# Shaping a minibinder against a Bacillus anthracis regulator

A tyrosine, with an aromatic ring for packing and a hydroxyl for hydrogen bonding, stood out in this largely helical site. It belonged to the target, the putative trans-acting regulator pXO2-62/BXB0076/GBAA_pXO2_0076 of Bacillus anthracis, possibly represented here by a single domain.

Target sequence: MLNKCFIKNYNYNIQLVRYIESKHSNTFQIIKDYMDTLVYSVKSKFDDYDIALLTMLFETKRMSQNTKVKRVYLYNSYSFIHQNYITALLKEAFKGVIEIVEKDTLNLTYEGLQKKNVDIIISNVKLEIKDIPVVQISDMPTDKELSKIKKLL

Starting binder, 70 residues: QSEIEILIESILELFVFKKFDPDDAEKAFSELLKDVKNEEKKKKLRPLLDEVIKYLDEEEKKKKKKKKKK

Predicted starting complex, target first:
């Protein structure tokens, strides 16, 4: 008669593989195929349970990255109405991908921007800030300019 | 972070979890890095690889010490 501890662990591994392969079938298969191509016989040491664990690790990191919102500083000198419109435009175009950083406390210095964890600057004027990407947009942003911003996100 | 970077980091974590042989891990990482074309990304991954190999080497030495005590 098999040990109940062994049966429980064996059933867990099978259930995990079935669950992950069903829920993340494309990722599971891509990872499996990739691991099969490794030169140093890594596939002989990797069973379907190992592939399921890799899939879980990969999807955890990918989902964390997808929830990681880019912090955007919008630099402009326009009226309150125009600035609110551009802010709303960006929020709608990049919903769930960006967060607009508060504007009224910031000197345009590397330290000030770093304190607010600014990932990218969008500006209506030409700016050069060390180690932070700056995208210049026109006063009336075009789809081309929005596409340029999307590439940096 | 690109998908290949995420995959490599996931593989590194699995190698740590399974206490993979450090020589095999070194060889596997060399092949994995070939798929990373961006040199700046390679520079970021190299320290992670080195830490994993160091950990795996230390784990292998612990296994040898336990064998010698017996």
């Amino acid at each position: 008669m098999l040990n109940k501890c062994f049966i429980k662990n064996y059933n867990y591994n099978i259930q995990l593989v079935r669950y992950i392969e069903s829920k993340h079938s494309n990722t599971f298969q891509i990872i499996k195929d990739y691991m099969d191509t490794l030169v140093y016989s890594v596939k002989s040491k990797f069973d379907d349970y190992d592939i399921a664990l890799l899939t879980m690790l990969f999807e955890t990191k990918r989902m964390s990255q997808n929830t990681k919102v880019k912090r955007v500083y919008l630099y402009n000198s326009y009226s309150f109405i125009h600035q609110n419109y551009i802010t709303a435009l960006l929020k709608e175009a990049f919903k769930g991908v960006i967060e607009i950083v508060e504007k009224d406390t910031l000197n345009l210095t590397y330290e000030g921007l770093q304190k607010k964890n600014v990932d990218i600057i969008i500006s209506n004027v030409k700016l050069e800030i060390k180690d932070i990407p700056v995208v210049q947009i026109s006063d009336m942003p075009t789809d081309k300019e929005l596409s340029k911003i999307k590439k940096l996100l | 972070q690109s998908e290949i970077e995420i995959l490599i980091e996931s593989i590194l974590e699995l190698f740590v979890f399974k206490k993979f042989d450090p020589d095999d891990a070194e060889k596997a990482f060399s092949e994995l890095l070939k798929d990373v074309k961006n040199e700046e990304k390679k520079k970021k991954l190299r320290p992670l690889l080195d830490e994993v190999i160091k950990y795996l080497d230390e784990e292998e030495k612990k296994k040898k010490k336990k064998k010698k005590k017996k």

That tyrosine, Y34, was part of a hydrophobic surface with I31, M35, F46, L53, L54, L57 and F58, bordered by the charged K45, D50, K61 and R62. The binder laid its first helix along this surface and its second beside the target's Y34 and the following loop. Every structure, and every verdict on whether binding rose, fell or held, came from computation rather than measurement.

Each step began from the running best. Mutations always refer to the binder.

## Step 1: L32M

Versus the running best, L32M was predicted to bind better. In helix 2, both leucine and methionine packed against the target's Y34. New contacts appeared elsewhere: binder I4 and I11 reached Y34, and binder L14 reached target D50. The flexible, unbranched methionine may have let the helices settle more closely. L32M was carried forward.

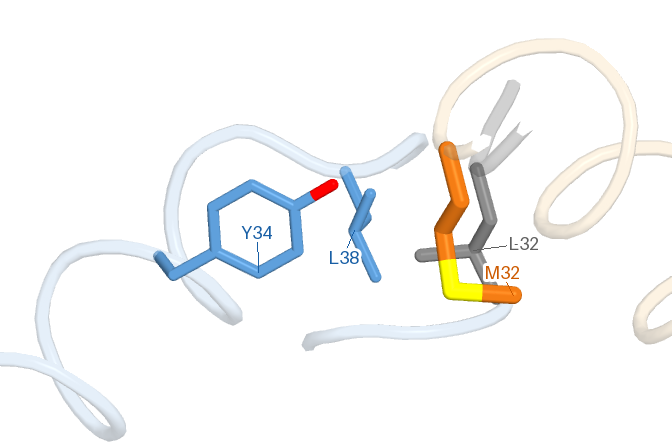
L32M beside target Y34 and L38, with the old side chain in gray, the new in orange and target residues in blue. Only one of the repeated predictions is pictured each time, with dashes for its possible hydrogen bonds; only those that persist from model to model count as bonds in the text.

## Step 2: E3D

Per the model, E3D probably left recognition of the target intact. Near the start of helix 1, the shorter aspartate kept the negative charge and rested on target F58 as glutamate had. It was not adopted.

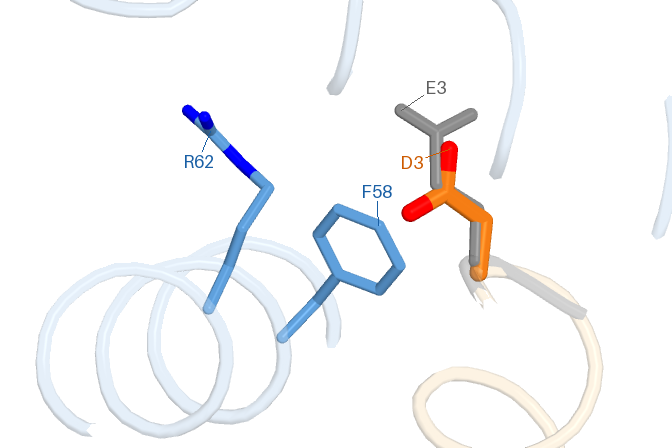
E3D with target F58 and R62.

## Step 3: F20M, E31Q and L33I

With F20M, E31Q and L33I, the modelled association seemed to improve. In the loop after helix 1, methionine kept phenylalanine's contacts with target V42, K45 and F46. In helix 2, Q31 retained the packing on target L38 and the hydrogen bond to V39's backbone, stopped packing against V39, and bonded to T37's backbone too. A neutral amide can donate hydrogen bonds, which may suit this exposed backbone. Position 33 had no stable target contact either way.

Binder K18 also gained a hydrogen bond to target K45's backbone and a contact with F46, while binder M32 reached L38. No single mutation could be credited, and all three joined the running best.

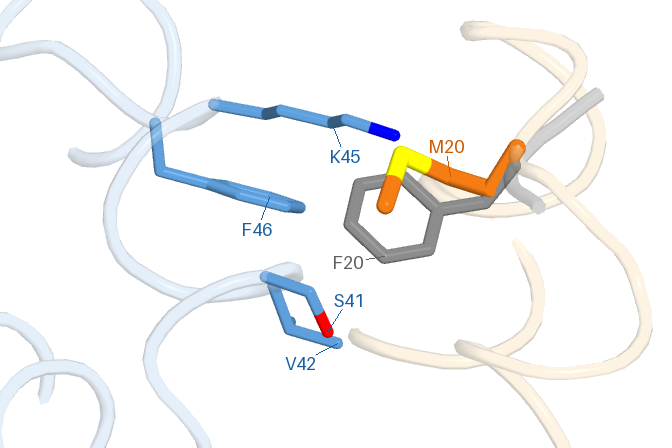
F20M with target S41, V42, K45 and F46.

## Step 4: L7Q

L7Q was expected to bind far worse than the running best. L7, in helix 1, had nestled among target I31, Y34 and F58, whereas the glutamine variant could not be placed reliably. Burying a polar amide among those hydrophobic groups was probably costly, and leucine stayed.

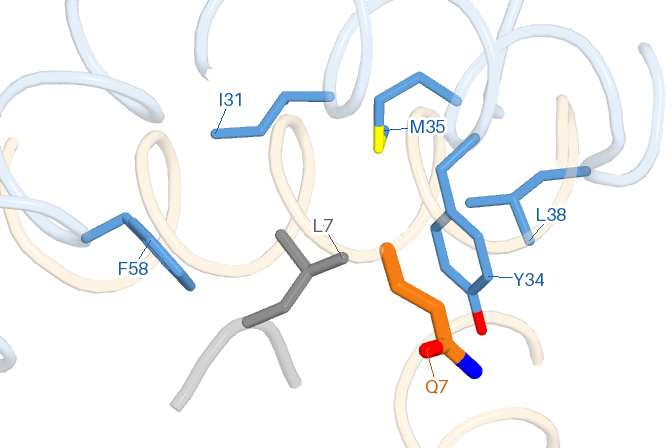
L7Q laid onto the earlier design's pose, with target I31, Y34, M35, L38 and F58.

## Step 5: E3D

In the model, E3D on the updated binder probably preserved recognition. E3 now formed a salt bridge with target R62 besides touching F58, and aspartate kept only the F58 contact. The bridge therefore appeared dispensable, though the running best remained unchanged.

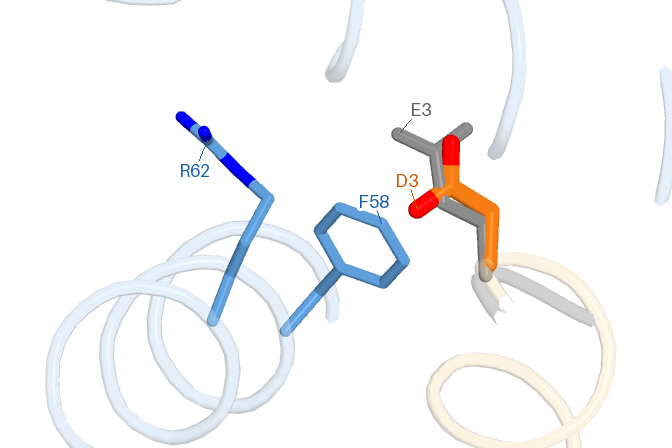
E3D beside target F58 and R62.

## Step 6: L7R, D24G and K27M

With L7R, D24G and K27M, the predicted association deteriorated sharply, and no trustworthy pose emerged. Arginine put a charge where leucine had met target I31, Y34 and F58. In helix 2, glycine removed the side chain that had hydrogen-bonded to target S41 and paired with K45, while K27 had only grazed V39. L7R was a plausible culprit given step 4, but was not isolated. The set was discarded.

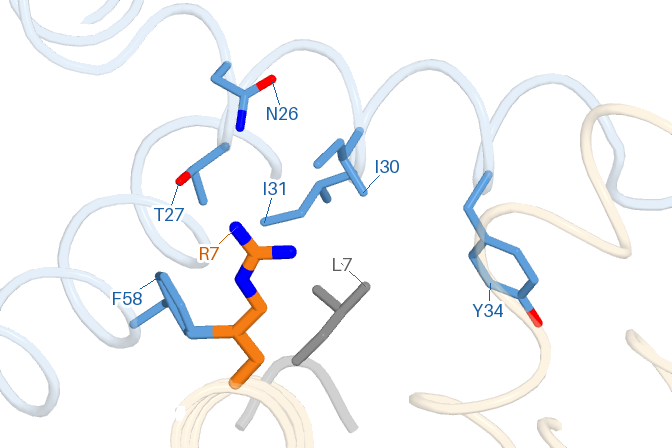
L7R with target N26, T27, I30, I31, Y34 and F58.

## Step 7: M32W

Compared with the running best, M32W was predicted to bind far worse. Tryptophan kept methionine's contacts with target Y34 and L38 and added M35. However, binder I11 lost Y34 and M35, and L14 lost D50, although E13 gained target L57. The large ring seemed to win its contact at helix 1's expense, so methionine was retained.

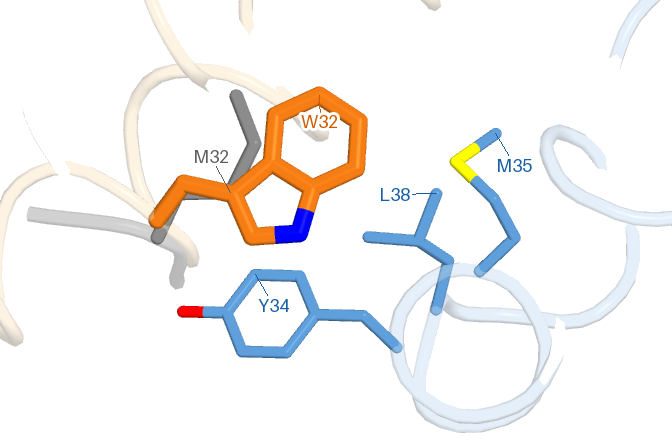
M32W with target Y34, M35 and L38.

## Step 8: E9W, A28M and M32F

Per the model, E9W, A28M and M32F probably impaired recognition severely, leaving the binder's position uncertain. E9, in helix 1, had scarcely reached target K61. In helix 2, A28 had sat against V42, and M32 against Y34 and L38. Enlarging both may have crowded the interface, as tryptophan at 32 seemed to, but the effects could not be separated. None was kept.

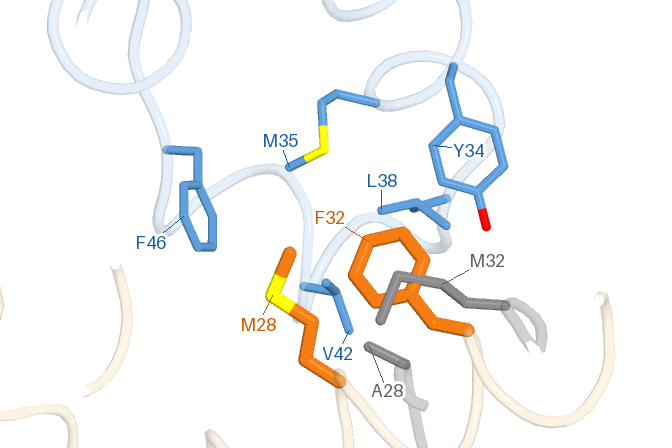
A28M and M32F with target Y34, M35, L38, V42 and F46.

## Step 9: K68G

With K68G, the computed association seemed to hold. Near the end of helix 3, neither lysine nor glycine made lasting contact with the target, which probably explained the indifference. The running best stood.

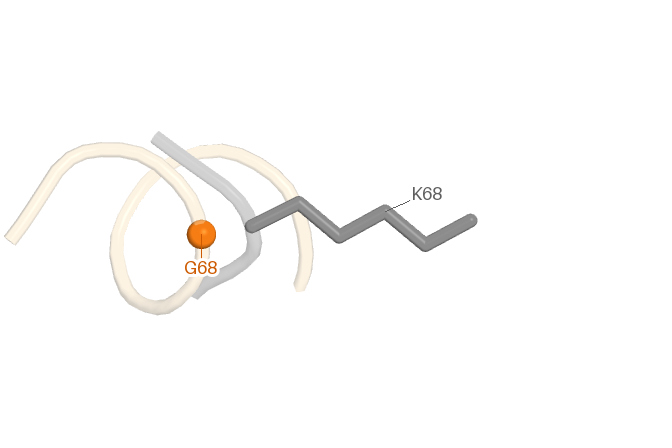
K68G, with no target residue close enough to be drawn.

## Step 10: F15H, A28L and E40N

Versus the running best, F15H, A28L and E40N were expected to bind far worse. F15, in helix 1, had covered target V42 and F46, but the more polar histidine held neither. L28 met Y34, M35 and L38 instead of alanine's partner V42. In helix 3, N40 hydrogen-bonded to Y110, where glutamate had brushed Q114.

The binder shifted, gaining contacts with target L57 and F46, while its I11 left Y34 and M35 and its S10 lost a hydrogen bond to F58's backbone. Lost hydrophobic cover and crowding may both have contributed. The set was dropped.

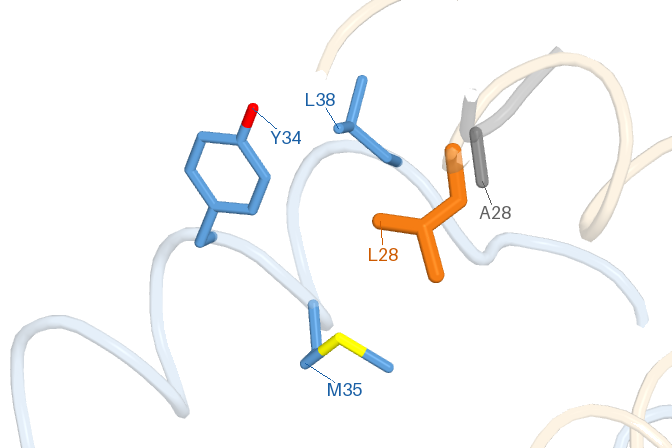
A28L with target Y34, M35 and L38, the old binder laid onto the new pose.

## Step 11: E3K, E13K and K27F

The model suggested that E3K, E13K and K27F greatly impaired recognition. The charge reversals in helix 1 removed salt bridges to target R62 and K61, though K3 still touched F58 and K13 met L57. F27 settled against V39 and V42, but binder F15 lost V42, and I11 lost Y34 and M35. Repulsion from the target's basic edge or competition from the new ring could have been responsible. None advanced.

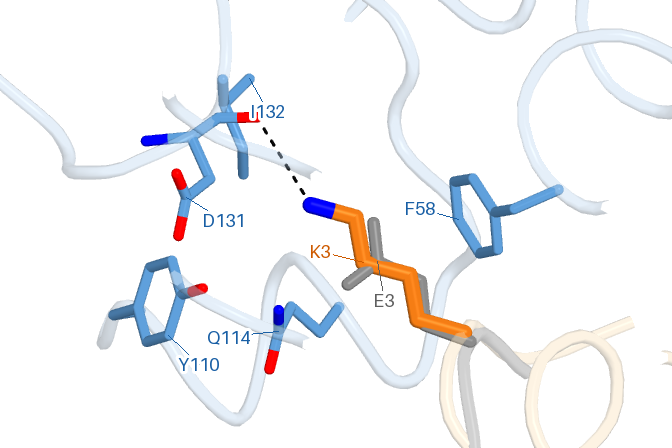
E3K with target F58, Y110, Q114, D131 and I132, the old binder laid onto the new pose.

## Step 12: S10W, D21W and D24W

With S10W, D21W and D24W, the modelled association deteriorated drastically and no dependable arrangement was found. S10, in helix 1, had touched target L57 and hydrogen-bonded to F58's backbone. D24 had engaged S41 and K45, while the loop residue D21 had only skimmed K45. Tryptophans probably could not fit where these small polar groups had, and the set was rejected.

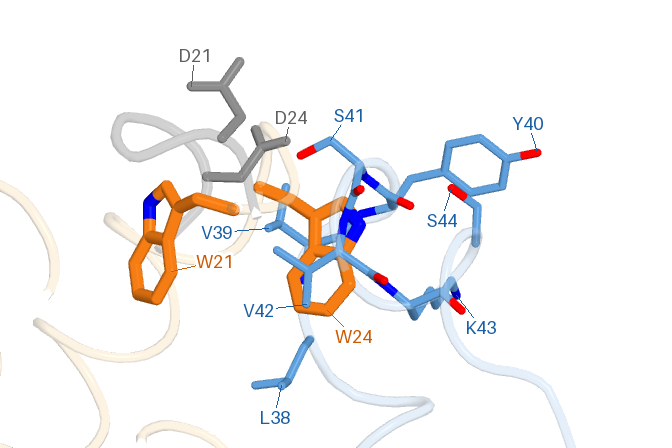
D24W and D21W laid onto the earlier design's pose, with target L38, V39, Y40, S41, V42, K43 and S44.

## Step 13: S10F

Against the running best, S10F was predicted to bind far worse. Phenylalanine packed against target L57, F58 and K61 but could not make serine's hydrogen bond. The binder moved toward the target's N-terminal L2, F6 and I7. Its E13 lost the salt bridge to K61, and its L14 left L53. Position 10 apparently lacked room for a ring, consistent with step 12. Serine stayed.

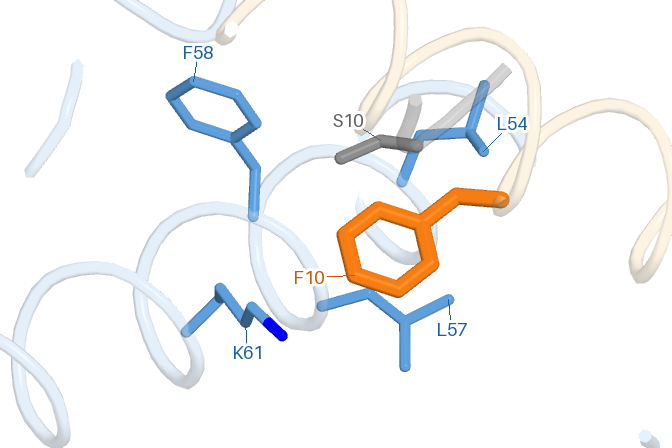
S10F with target L54, L57, F58 and K61.

## Step 14: E40T

Per the model, E40T probably left recognition unchanged. Glutamate had only brushed target Q114, and threonine found no consistent partner, so this helix 3 position seemed to contribute little. The mutation was not taken up.

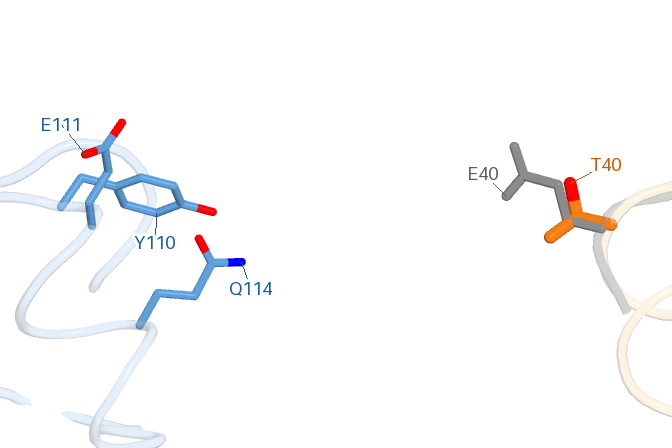
E40T with target Y110, E111 and Q114.

## Step 15: F15L

With F15L, the predicted association seemed to deteriorate markedly. Leucine kept target F46 but lost V42. Binder M20 also lost V42, I4 lost Y34, and K18 lost its hydrogen bond to K45's backbone. Together with the histidine variant, this suggested that the site needed a side chain both broad and hydrophobic. Phenylalanine remained.

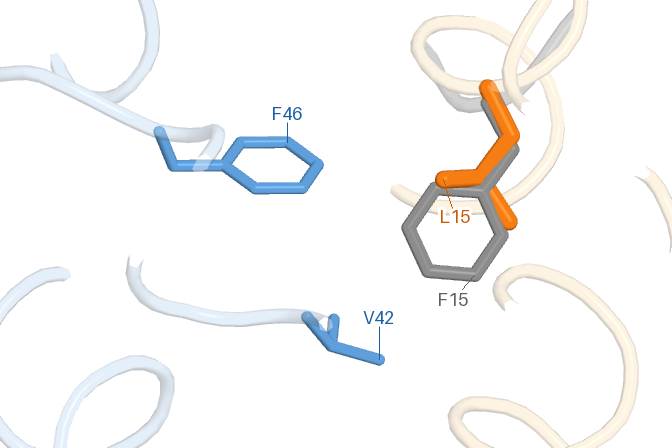
F15L with target V42 and F46.

## Step 16: I6L, E9K and I11A

Versus the running best, I6L, E9K and I11A, all in helix 1, were expected to bind worse. L6 kept target F58 and traded K61 for R62 and Q65, while K9 lay against the like-charged K61. I11 had packed against Y34, M35 and L54, but alanine barely reached L54. Binder L7 and E13 gained target L54 and L57, while L14 lost D50 and F15 lost V42. An underfilled hydrophobic center was a plausible, untested cause. The set was left behind.

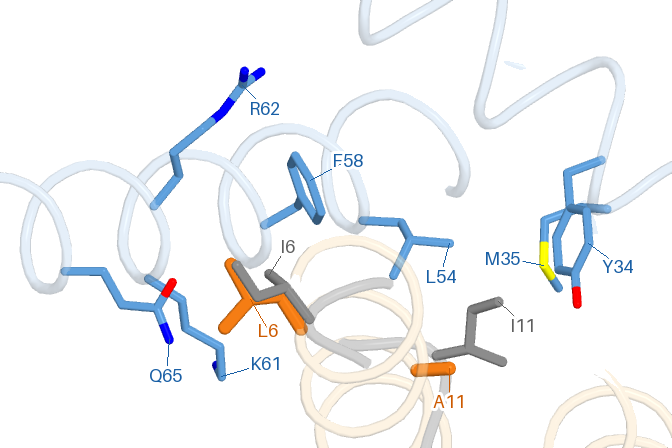
I6L and I11A with target Y34, M35, L54, F58, K61, R62 and Q65.

## Step 17: L14I

According to the model, L14I probably kept recognition intact. In helix 1, isoleucine retained target F46 and L53 and exchanged D50 and L54 for L57. Binder S10 lost its hydrogen bond to F58's backbone with no evident penalty, hinting that serine's small size mattered more than that bond. Leucine stayed in the running best.

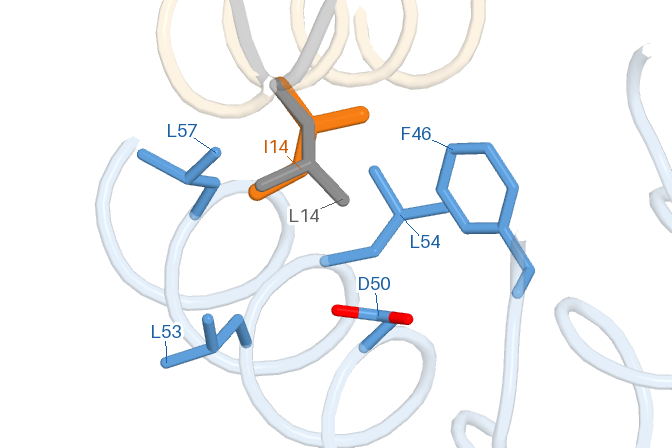
L14I with target F46, D50, L53, L54 and L57.

## Step 18: F17L

With F17L, the computed association seemed to hold. Unlike F15, this helix 1 phenylalanine only grazed the target, at L53, so leucine's lack of contact probably cost little. It was not carried forward.

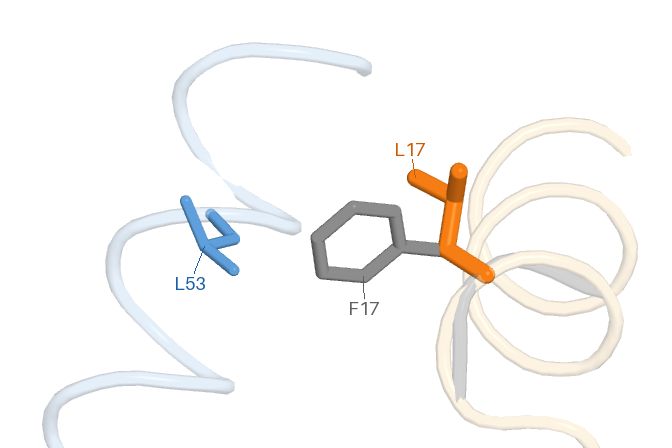
F17L with target L53.

## Step 19: I6N, N38F and E40W

Relative to the running best, I6N, N38F and E40W were predicted to bind far worse, with no credible pose. Asparagine replaced an isoleucine that had packed against target F58 and K61. Large rings replaced N38, in the loop before helix 3, and E40, which had lightly touched Y110 and Q114 respectively. Lost packing or added bulk might have been to blame, and none was retained.

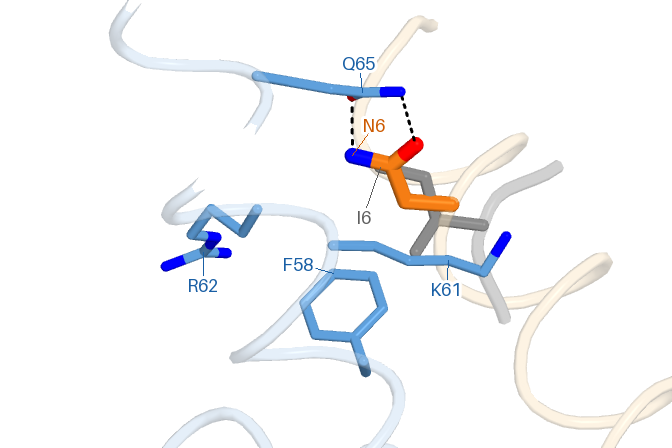
I6N with target F58, K61, R62 and Q65.

## What the target wanted from a binder

The best design came from step 3 and carried F20M, E31Q, L32M and L33I. It was predicted to bind far better than the start, with a confidently modelled interface.

Final binder: QSEIEILIESILELFVFKKMDPDDAEKAFSQMIKDVKNEEKKKKLRPLLDEVIKYLDEEEKKKKKKKKKK

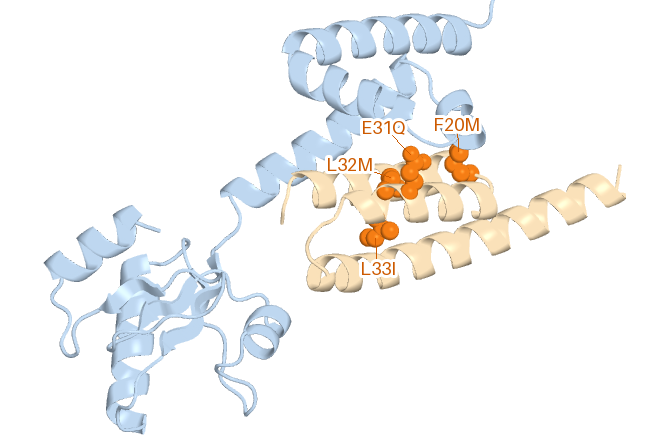
The whole final complex, with the target pale blue, the binder pale orange and side chains that differ from the start as orange spheres.

The predictions favored a hydrophobic face on helix 1: leucine at 7 against target I31, Y34 and F58, phenylalanine at 15 over V42 and F46, and leucine or isoleucine at 14 beside F46 and L53. Isoleucines at 6 and 11 completed that face, though they were changed only in combinations. Position 10 seemed to need a small side chain, as did 28 on weaker evidence. At 32, flexible methionine suited target Y34 best of the residues tried.

Around this core, the favored design placed M20 against target V42, K45 and F46, Q31 beside the T37 and V39 backbone, and D35 against Y34. Binder E13, K18 and D24 complemented target K61, D50 and K45, although their individual worth was untested. Positions 3, 17, 40 and 68 tolerated the single mutations tried.

The predictions argued against polar residues at 7, smaller or more polar ones at 15, aromatic bulk at 10 or 32 and, less certainly, added positive charge facing target K61 and R62.